The site on this DUF1566 domain-containing protein posed a mixed chemical problem: its strands and loops exposed tyrosines, a tryptophan and aliphatic side chains among histidines, asparagines and an aspartate. A binder had to cover the nonpolar surface without stranding the polar groups. All structures and shifts in binding were computed, and none was confirmed by measurement.

Target sequence: MTTITLESIKTEHNRLAEVIAAFEVQIKEKRLFSLPEAEIDLNDGEHYAGIIIGKDGASSHHLILLSGEAEEITWANAVEWAVKAGGELPTRREQALLYANLKEQFKPNWYWSCEQHAAHSDYAWCQYFDNGYQINSYKSAALRARAVRRLIIL

Starting minibinder: MSKWEKFLEKNEDKLPFDIDEISEEQGEAILDIIIELRDLSYAEAMEEFKELIEDVDLSEKQAFLAENILSFMFAMGASGEFDFEELLN

The predicted pose of the binder on its target:
Amino acid sequence: MTTITLESIKTEHNRLAEVIAAFEVQIKEKRLFSLPEAEIDLNDGEHYAGIIIGKDGASSHHLILLSGEAEEITWANAVEWAVKAGGELPTRREQALLYANLKEQFKPNWYWSCEQHAAHSDYAWCQYFDNGYQINSYKSAALRARAVRRLIIL
Amino acid sequence: MSKWEKFLEKNEDKLPFDIDEISEEQGEAILDIIIELRDLSYAEAMEEFKELIEDVDLSEKQAFLAENILSFMFAMGASGEFDFEELLN
């Protein structure tokens, strides 16, 4: 081919369209998991922890660890403290993700989750960040706390 | 010194839960079971523990606390802060 023409460009465009269509048929036979592209602004001292996959119709979300820490705080005060910090206490699933991805941002100590025990209402769940084990502590205990925020993935 | 007394002497001030409701006799039985399970993974040990403690005379609250004791011992064992052999002598 010694000369580029509009007709030759149109031919290559149509070839690409056909390849795209063939590819689309091919991927219909696959199990695909897709995530939308995202850019997330992090404030000073925040850390991105990853994605929590929603279950039972719940939305998935990005998890962000907020700056700051409460060092000796009861559960009820920790719940309120986290809200004032601009977030919430993490769930147990969120604590597991924080342990996996951001362990270095925690002391090797017990940290409160937002979850109360279903049968023993004077107890709430906490996690030991040295090894990720989760247990129940009585709510009047003075443990550590950090807060998270969530960005829904549509 | 009993296993329960050794456990309390080393750990009572570290527990993020209250075990005052567990008698010495109950504590001994709980620890005997936990020690037998010490070489299993945590998930396997908890599953077996829930079955084995049905033979111990525990209230529902006490069974909940016993599960917390197992979780604590495995967590501290994994961090190197607790050695199960210390309870054996």

The binder met the site mainly through its fourth helix and the loop carrying Pro16 and Phe17. Below, residues numbered above 100 belong to the target and all others to the binder. Each variant was compared with its parent, the best design up to that point.

The first variant had methionine in place of Phe17, which lay against Ile135, and leucine in place of Phe64, which contacted His117, His120, Tyr123 and Asn136. The prediction was a large regression, and neither change was kept. Met17 only grazed Ser137 and Ala141, Leu64 retained His120 and Tyr123, and the Pro16–Tyr138 backbone hydrogen bond disappeared. Losing either ring could have been responsible.

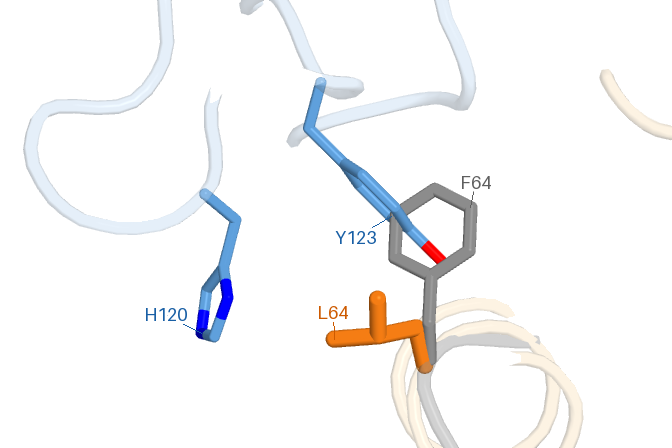
Leucine (new, orange) in place of Phe64 (old, gray) beside target His120 and Tyr123 (blue), with the old binder overlaid on the new pose. Throughout, dashed lines are the polar contacts of just the one model drawn; some don't hold up in repeat predictions, and the text doesn't count them.

Next came leucine in place of Asp18, at the fringe of Tyr123 and Tyr138, and aspartate in place of Asn68, which hydrogen-bonded to the Asn136 backbone. The modelled binder appeared to match the parent, which was retained. Leu18 rested on Tyr138, Asp68 still bonded to Asn136 and Phe72 reached Trp110, with no evident net benefit.

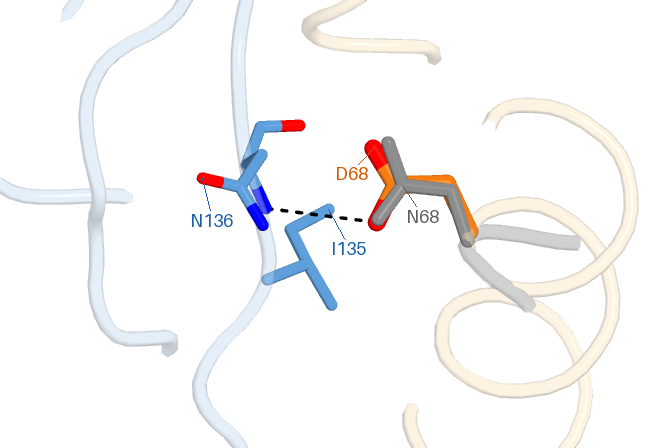
Aspartate in place of Asn68, with target Ile135 and Asn136.

Isoleucine was then put in place of Pro16, which touched Trp110 and hydrogen-bonded through its backbone to Ser137 and Tyr138. This was a large predicted upgrade and became the parent. Ile16 preserved those interactions and added packing against Ile135, Ser137 and Leu143, while Met76 gained contact with Trp110. The branched side chain probably filled a hydrophobic patch that proline had only partly covered.

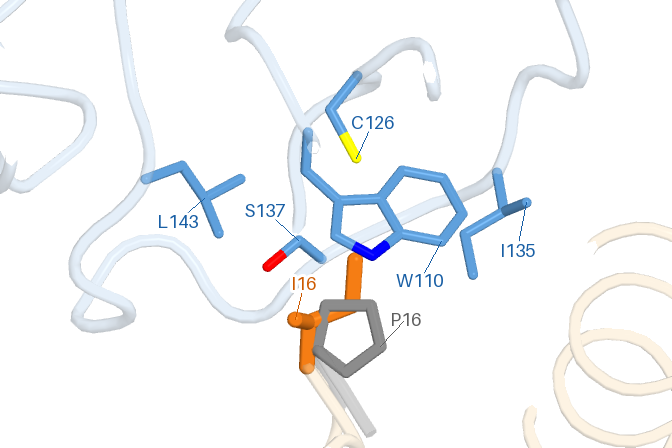
Isoleucine in place of Pro16, with target Trp110, Cys126, Ile135, Ser137 and Leu143.

The same loop received leucine in place of Ile16, on that patch, and asparagine in place of Phe17, which now lay against Tyr123 and Ile135. Predicted binding was reduced, and the pair was dropped. Leu16 made no lasting contact, and Leu15 took over Trp110, Ser137 and Leu143. Asn17 touched Tyr138 and bonded through its backbone to Tyr123. The loop apparently shifted, which either change might have caused.

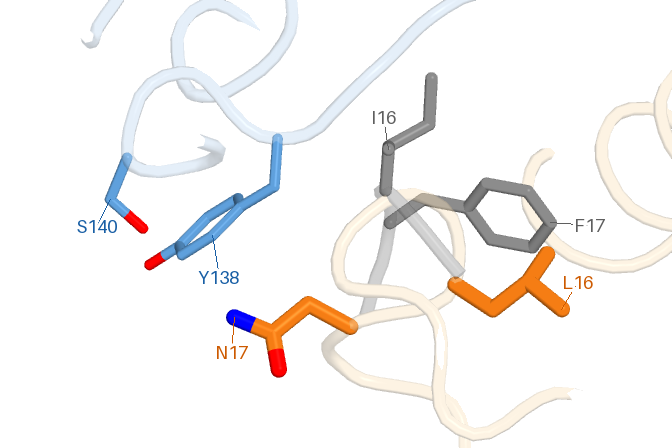
Leucine in place of Ile16 and asparagine in place of Phe17, with target Tyr138 and Ser140 and the old binder overlaid on the new pose.

Another variant carried aspartate in place of Ala78, which touched Asn131 and Tyr133, and lysine in place of Glu81, which hydrogen-bonded to Tyr128 but sat near the like-charged Asp130. It came out ahead in the predictions, and both changes were carried forward. Asp78 packed against Tyr133 and hydrogen-bonded to it, while Lys81 maintained a bond to Tyr128. The added bond, relief of charge repulsion, or both may have helped.

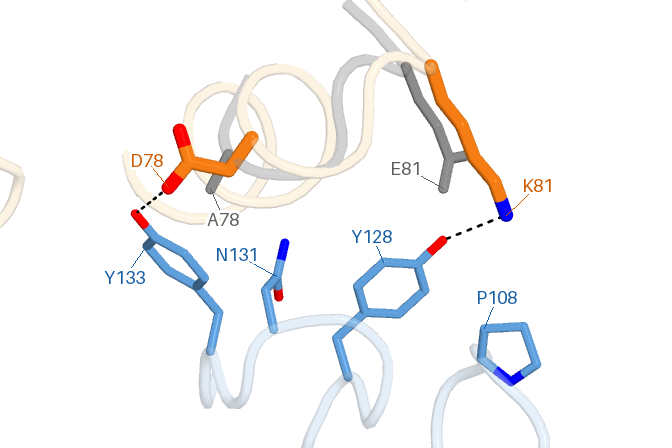
Aspartate in place of Ala78 and lysine in place of Glu81, with target Pro108, Tyr128, Asn131 and Tyr133.

Valine in place of Tyr42, methionine in place of Phe64 and leucine in place of Met76 were tried together. The old residues had contacted, respectively, Tyr133, the cluster around His120, and Trp110 with Tyr128. The computed result was a regression, so the parent stood. Val42 still reached Tyr133, but Met64 lost Asn136 and Leu76 lost Trp110. Thinner packing plausibly outweighed new contacts made by Ala75 and Lys81.

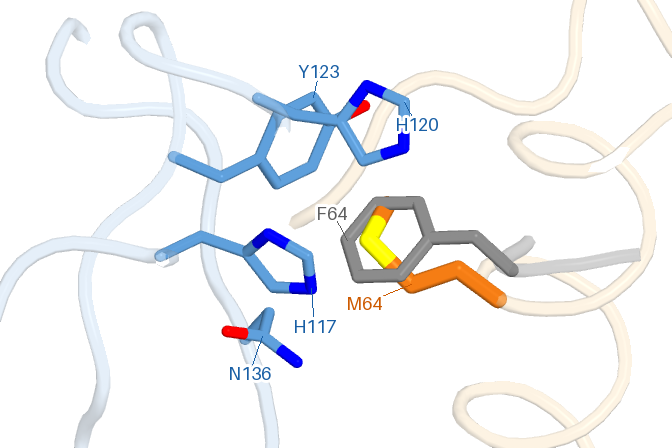
Methionine in place of Phe64, with target His117, His120, Tyr123 and Asn136.

Aspartate in place of Glu60 shortened a side chain that hydrogen-bonded to His120. The variant was predicted to match the parent and was not adopted. Asp60 scarcely reached His120, while Lys61 gained contact with Tyr123, suggesting that the bond was either minor or readily compensated.

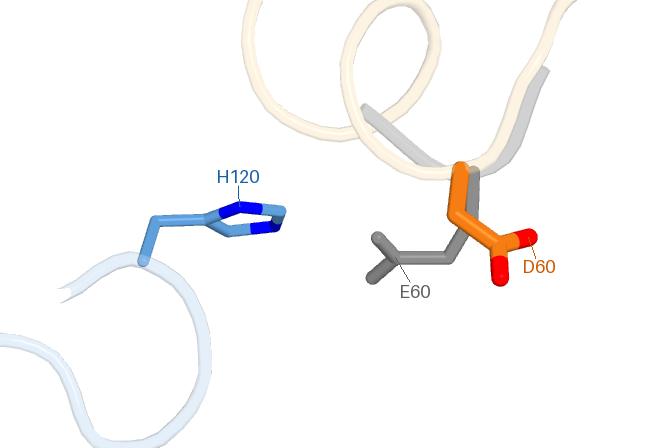
Aspartate in place of Glu60, with target His120.

Asparagine in place of Leu37 altered a second-helix position with no persistent target contact. The change was neutral for predicted binding and was left behind. Asn37 likewise stayed clear of the target, which probably explained the indifference.

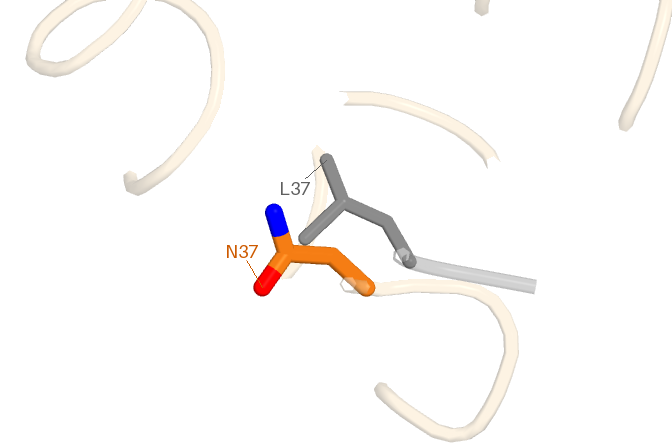
Asparagine in place of Leu37, with no target residue near enough to draw.

Leucine in place of Phe64 was then tried alone, exchanging the ring that met His117, His120, Tyr123 and Asn136. Computed binding was greatly reduced, and phenylalanine stayed. Leu64 touched only the histidines. Although Leu65 reached Tyr123, Phe17 and Asp18 lost their contacts with it, and Glu60 lost its bond to His120. A broad, flat ring probably suited this aromatic cluster and helped seat the neighbouring residues.

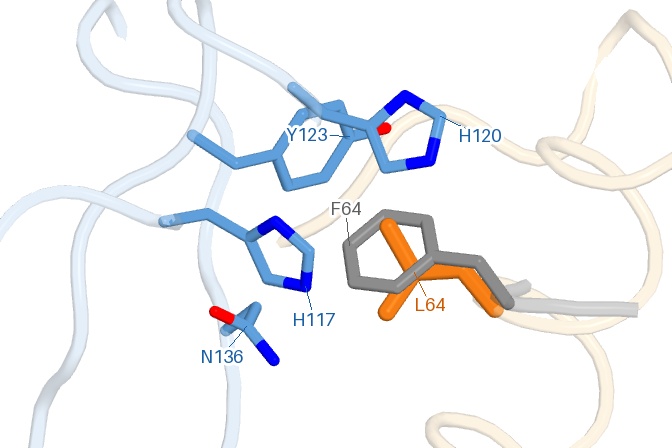
Leucine in place of Phe64, with target His117, His120, Tyr123 and Asn136.

The following variant combined serine in place of Phe17, leucine in place of Glu60 and threonine in place of Ser79. Phe17 had covered Tyr123 and Ile135, Glu60 had bonded to His120, and Ser79 had brushed Tyr128, Asp130 and Asn131. It was expected to fall far behind the parent and was discarded. Ser17 moved to Tyr138, Leu60 made no stable contact, and Thr79 rested on Tyr128. Ile16 lost Trp110, Ile135 and its bond to Ser137 as Leu15 moved in. This echoed the Asn17 variant, suggesting that Phe17 held the loop in register.

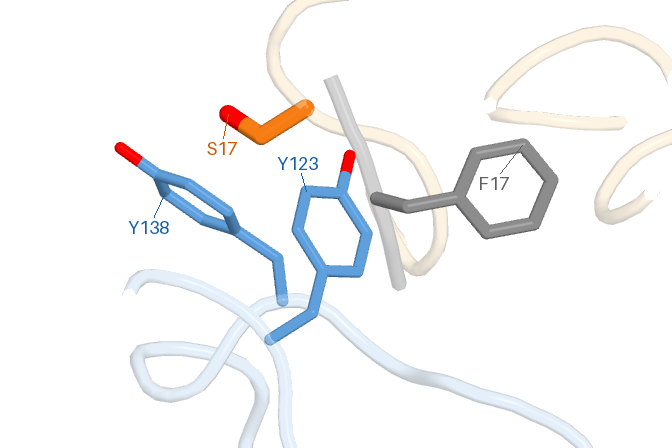
Serine in place of Phe17, with target Tyr123 and Tyr138 and the old binder overlaid on the new pose.

Valine in place of Ile19 and lysine in place of Glu54 involved residues that did not regularly touch the target. No appreciable difference was predicted, and the parent remained. Neither new side chain engaged the target, consistent with that result.

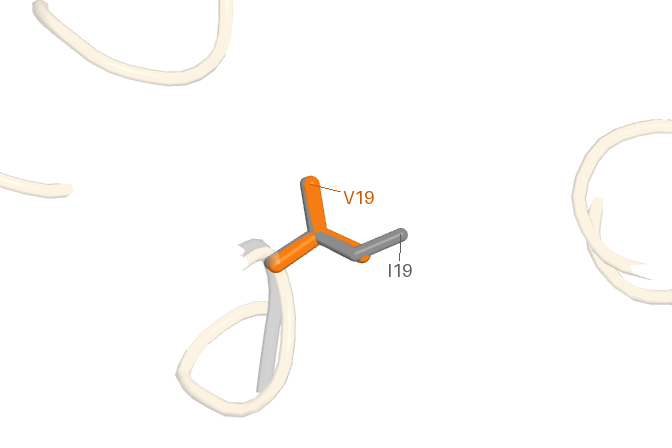
Valine in place of Ile19, with no target residue near enough to draw.

Isoleucine in place of Phe17 was combined with arginine in place of Lys61 and phenylalanine in place of Asp78. The original partners were Tyr123 and Ile135 for Phe17, His120 for Lys61, and Tyr133 for Asp78. The modelled binder underperformed the parent by a wide margin and was set aside. Arg61 formed a hydrogen bond to His120 and a salt bridge with Asp122, but Ile17 only skimmed Tyr123 and Phe78 lacked the bond to Tyr133. Asn68 and Phe74 also lost their contacts. Together these losses probably outweighed anything the arginine offered.

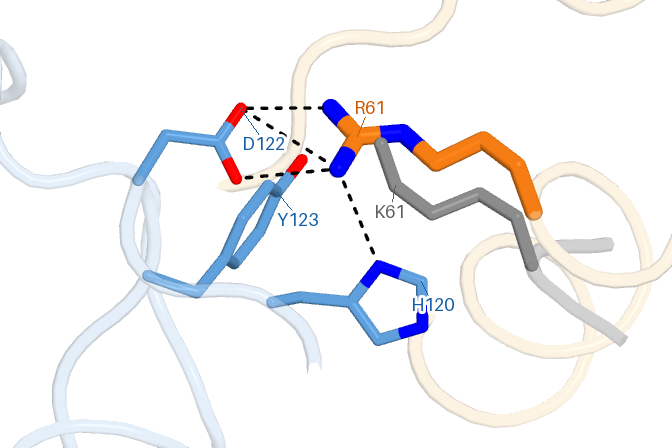
Arginine in place of Lys61, with target His120, Asp122 and Tyr123.

Phenylalanine in place of Tyr42 removed the hydroxyl from a ring lying against Tyr133. This was computed to be neutral, leaving the parent as it was. Phe42 made the same contact, so the hydroxyl seemed dispensable.

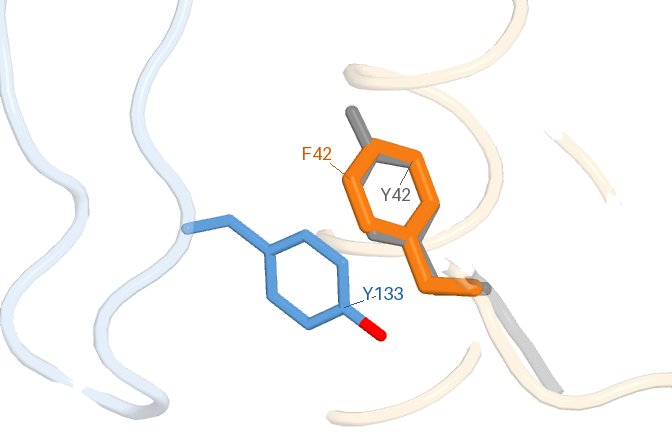
Phenylalanine in place of Tyr42, with target Tyr133.

Glycine in place of Asp39, which had no regular target partner, accompanied tryptophan in place of Phe72, which lightly touched Trp110 and Ile135. Predicted binding was essentially unchanged, and neither was kept. Trp72 settled against Ile135, but extra bulk there apparently added little.

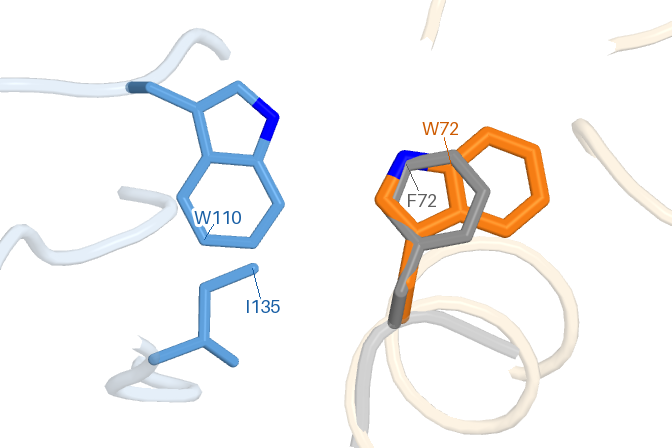
Tryptophan in place of Phe72, with target Trp110 and Ile135.

The fourth helix then received glutamine in place of Glu60, histidine in place of Phe64 and isoleucine in place of Phe72. These positions had supplied the His120 hydrogen bond, the ring in the aromatic cluster, and light contact with Trp110 and Ile135. The variant came out far behind in the predictions and was rejected. It could not be placed reliably on the target, so no contacts were available to explain the result, although earlier variants made the loss of Phe64 a plausible contributor.

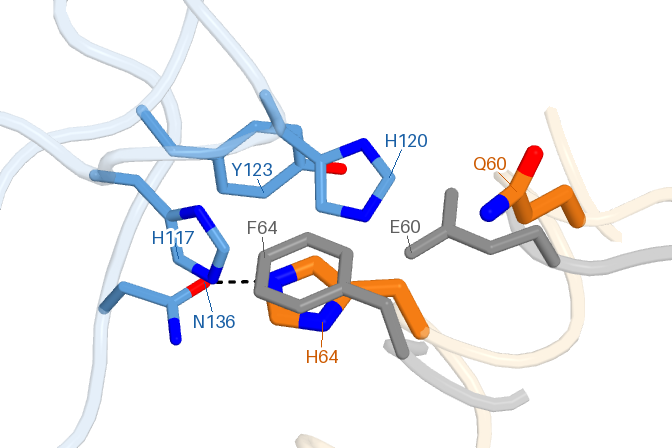
Histidine in place of Phe64 and glutamine in place of Glu60, with target His117, His120, Tyr123 and Asn136.

Valine in place of Ile19 and phenylalanine in place of Tyr42 reappeared alongside aspartate in place of Ala43. Of the old residues, only Tyr42 had consistently touched the target, at Tyr133. The combination was a predicted improvement and was retained. Phe42 kept that contact, while Val19 and Asp43 made no lasting ones, so the contacts did not explain the gain. The first two changes had occurred in neutral variants, but Asp43 was never tried alone and could not be given sole credit.

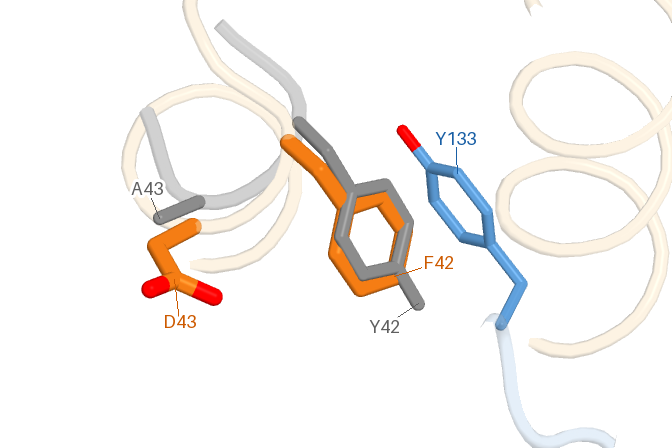
Phenylalanine in place of Tyr42 and aspartate in place of Ala43, with target Tyr133.

This last variant was the best overall and was predicted to bind far better than the starting design, with a confidently modelled interface. It had acquired Ile16, Val19, Phe42, Asp43, Asp78 and Lys81.

Final sequence: MSKWEKFLEKNEDKLIFDVDEISEEQGEAILDIIIELRDLSFDEAMEEFKELIEDVDLSEKQAFLAENILSFMFAMGDSGKFDFEELLN

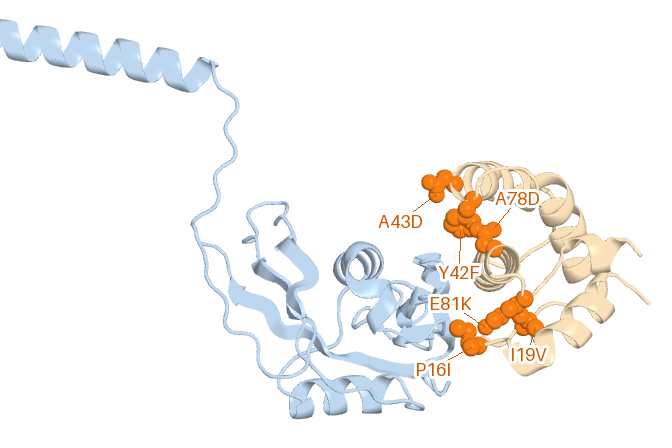
The final complex, with the target pale blue, the binder pale orange and the side chains that differ from the start as orange spheres.

Taken together, the predictions favored a binder anchored by nonpolar side chains: isoleucine at 16 against the target's Trp110, Ile135 and Leu143, with its backbone bonded to Ser137 and Tyr138, and phenylalanine at 64 among His117, His120, Tyr123 and Asn136. Single changes supported both. Combined changes also pointed to phenylalanine at 17, spanning Tyr123 and Ile135, and to aspartate at 78 with lysine at 81, which bonded to Tyr133 and Tyr128 and removed the like charge near Asp130. Position 42 accepted either tyrosine or phenylalanine, and position 60 either acid, while added bulk at 72 brought no evident gain. The predictions disfavored every variant that replaced Phe17 or Phe64, even when new contacts formed elsewhere.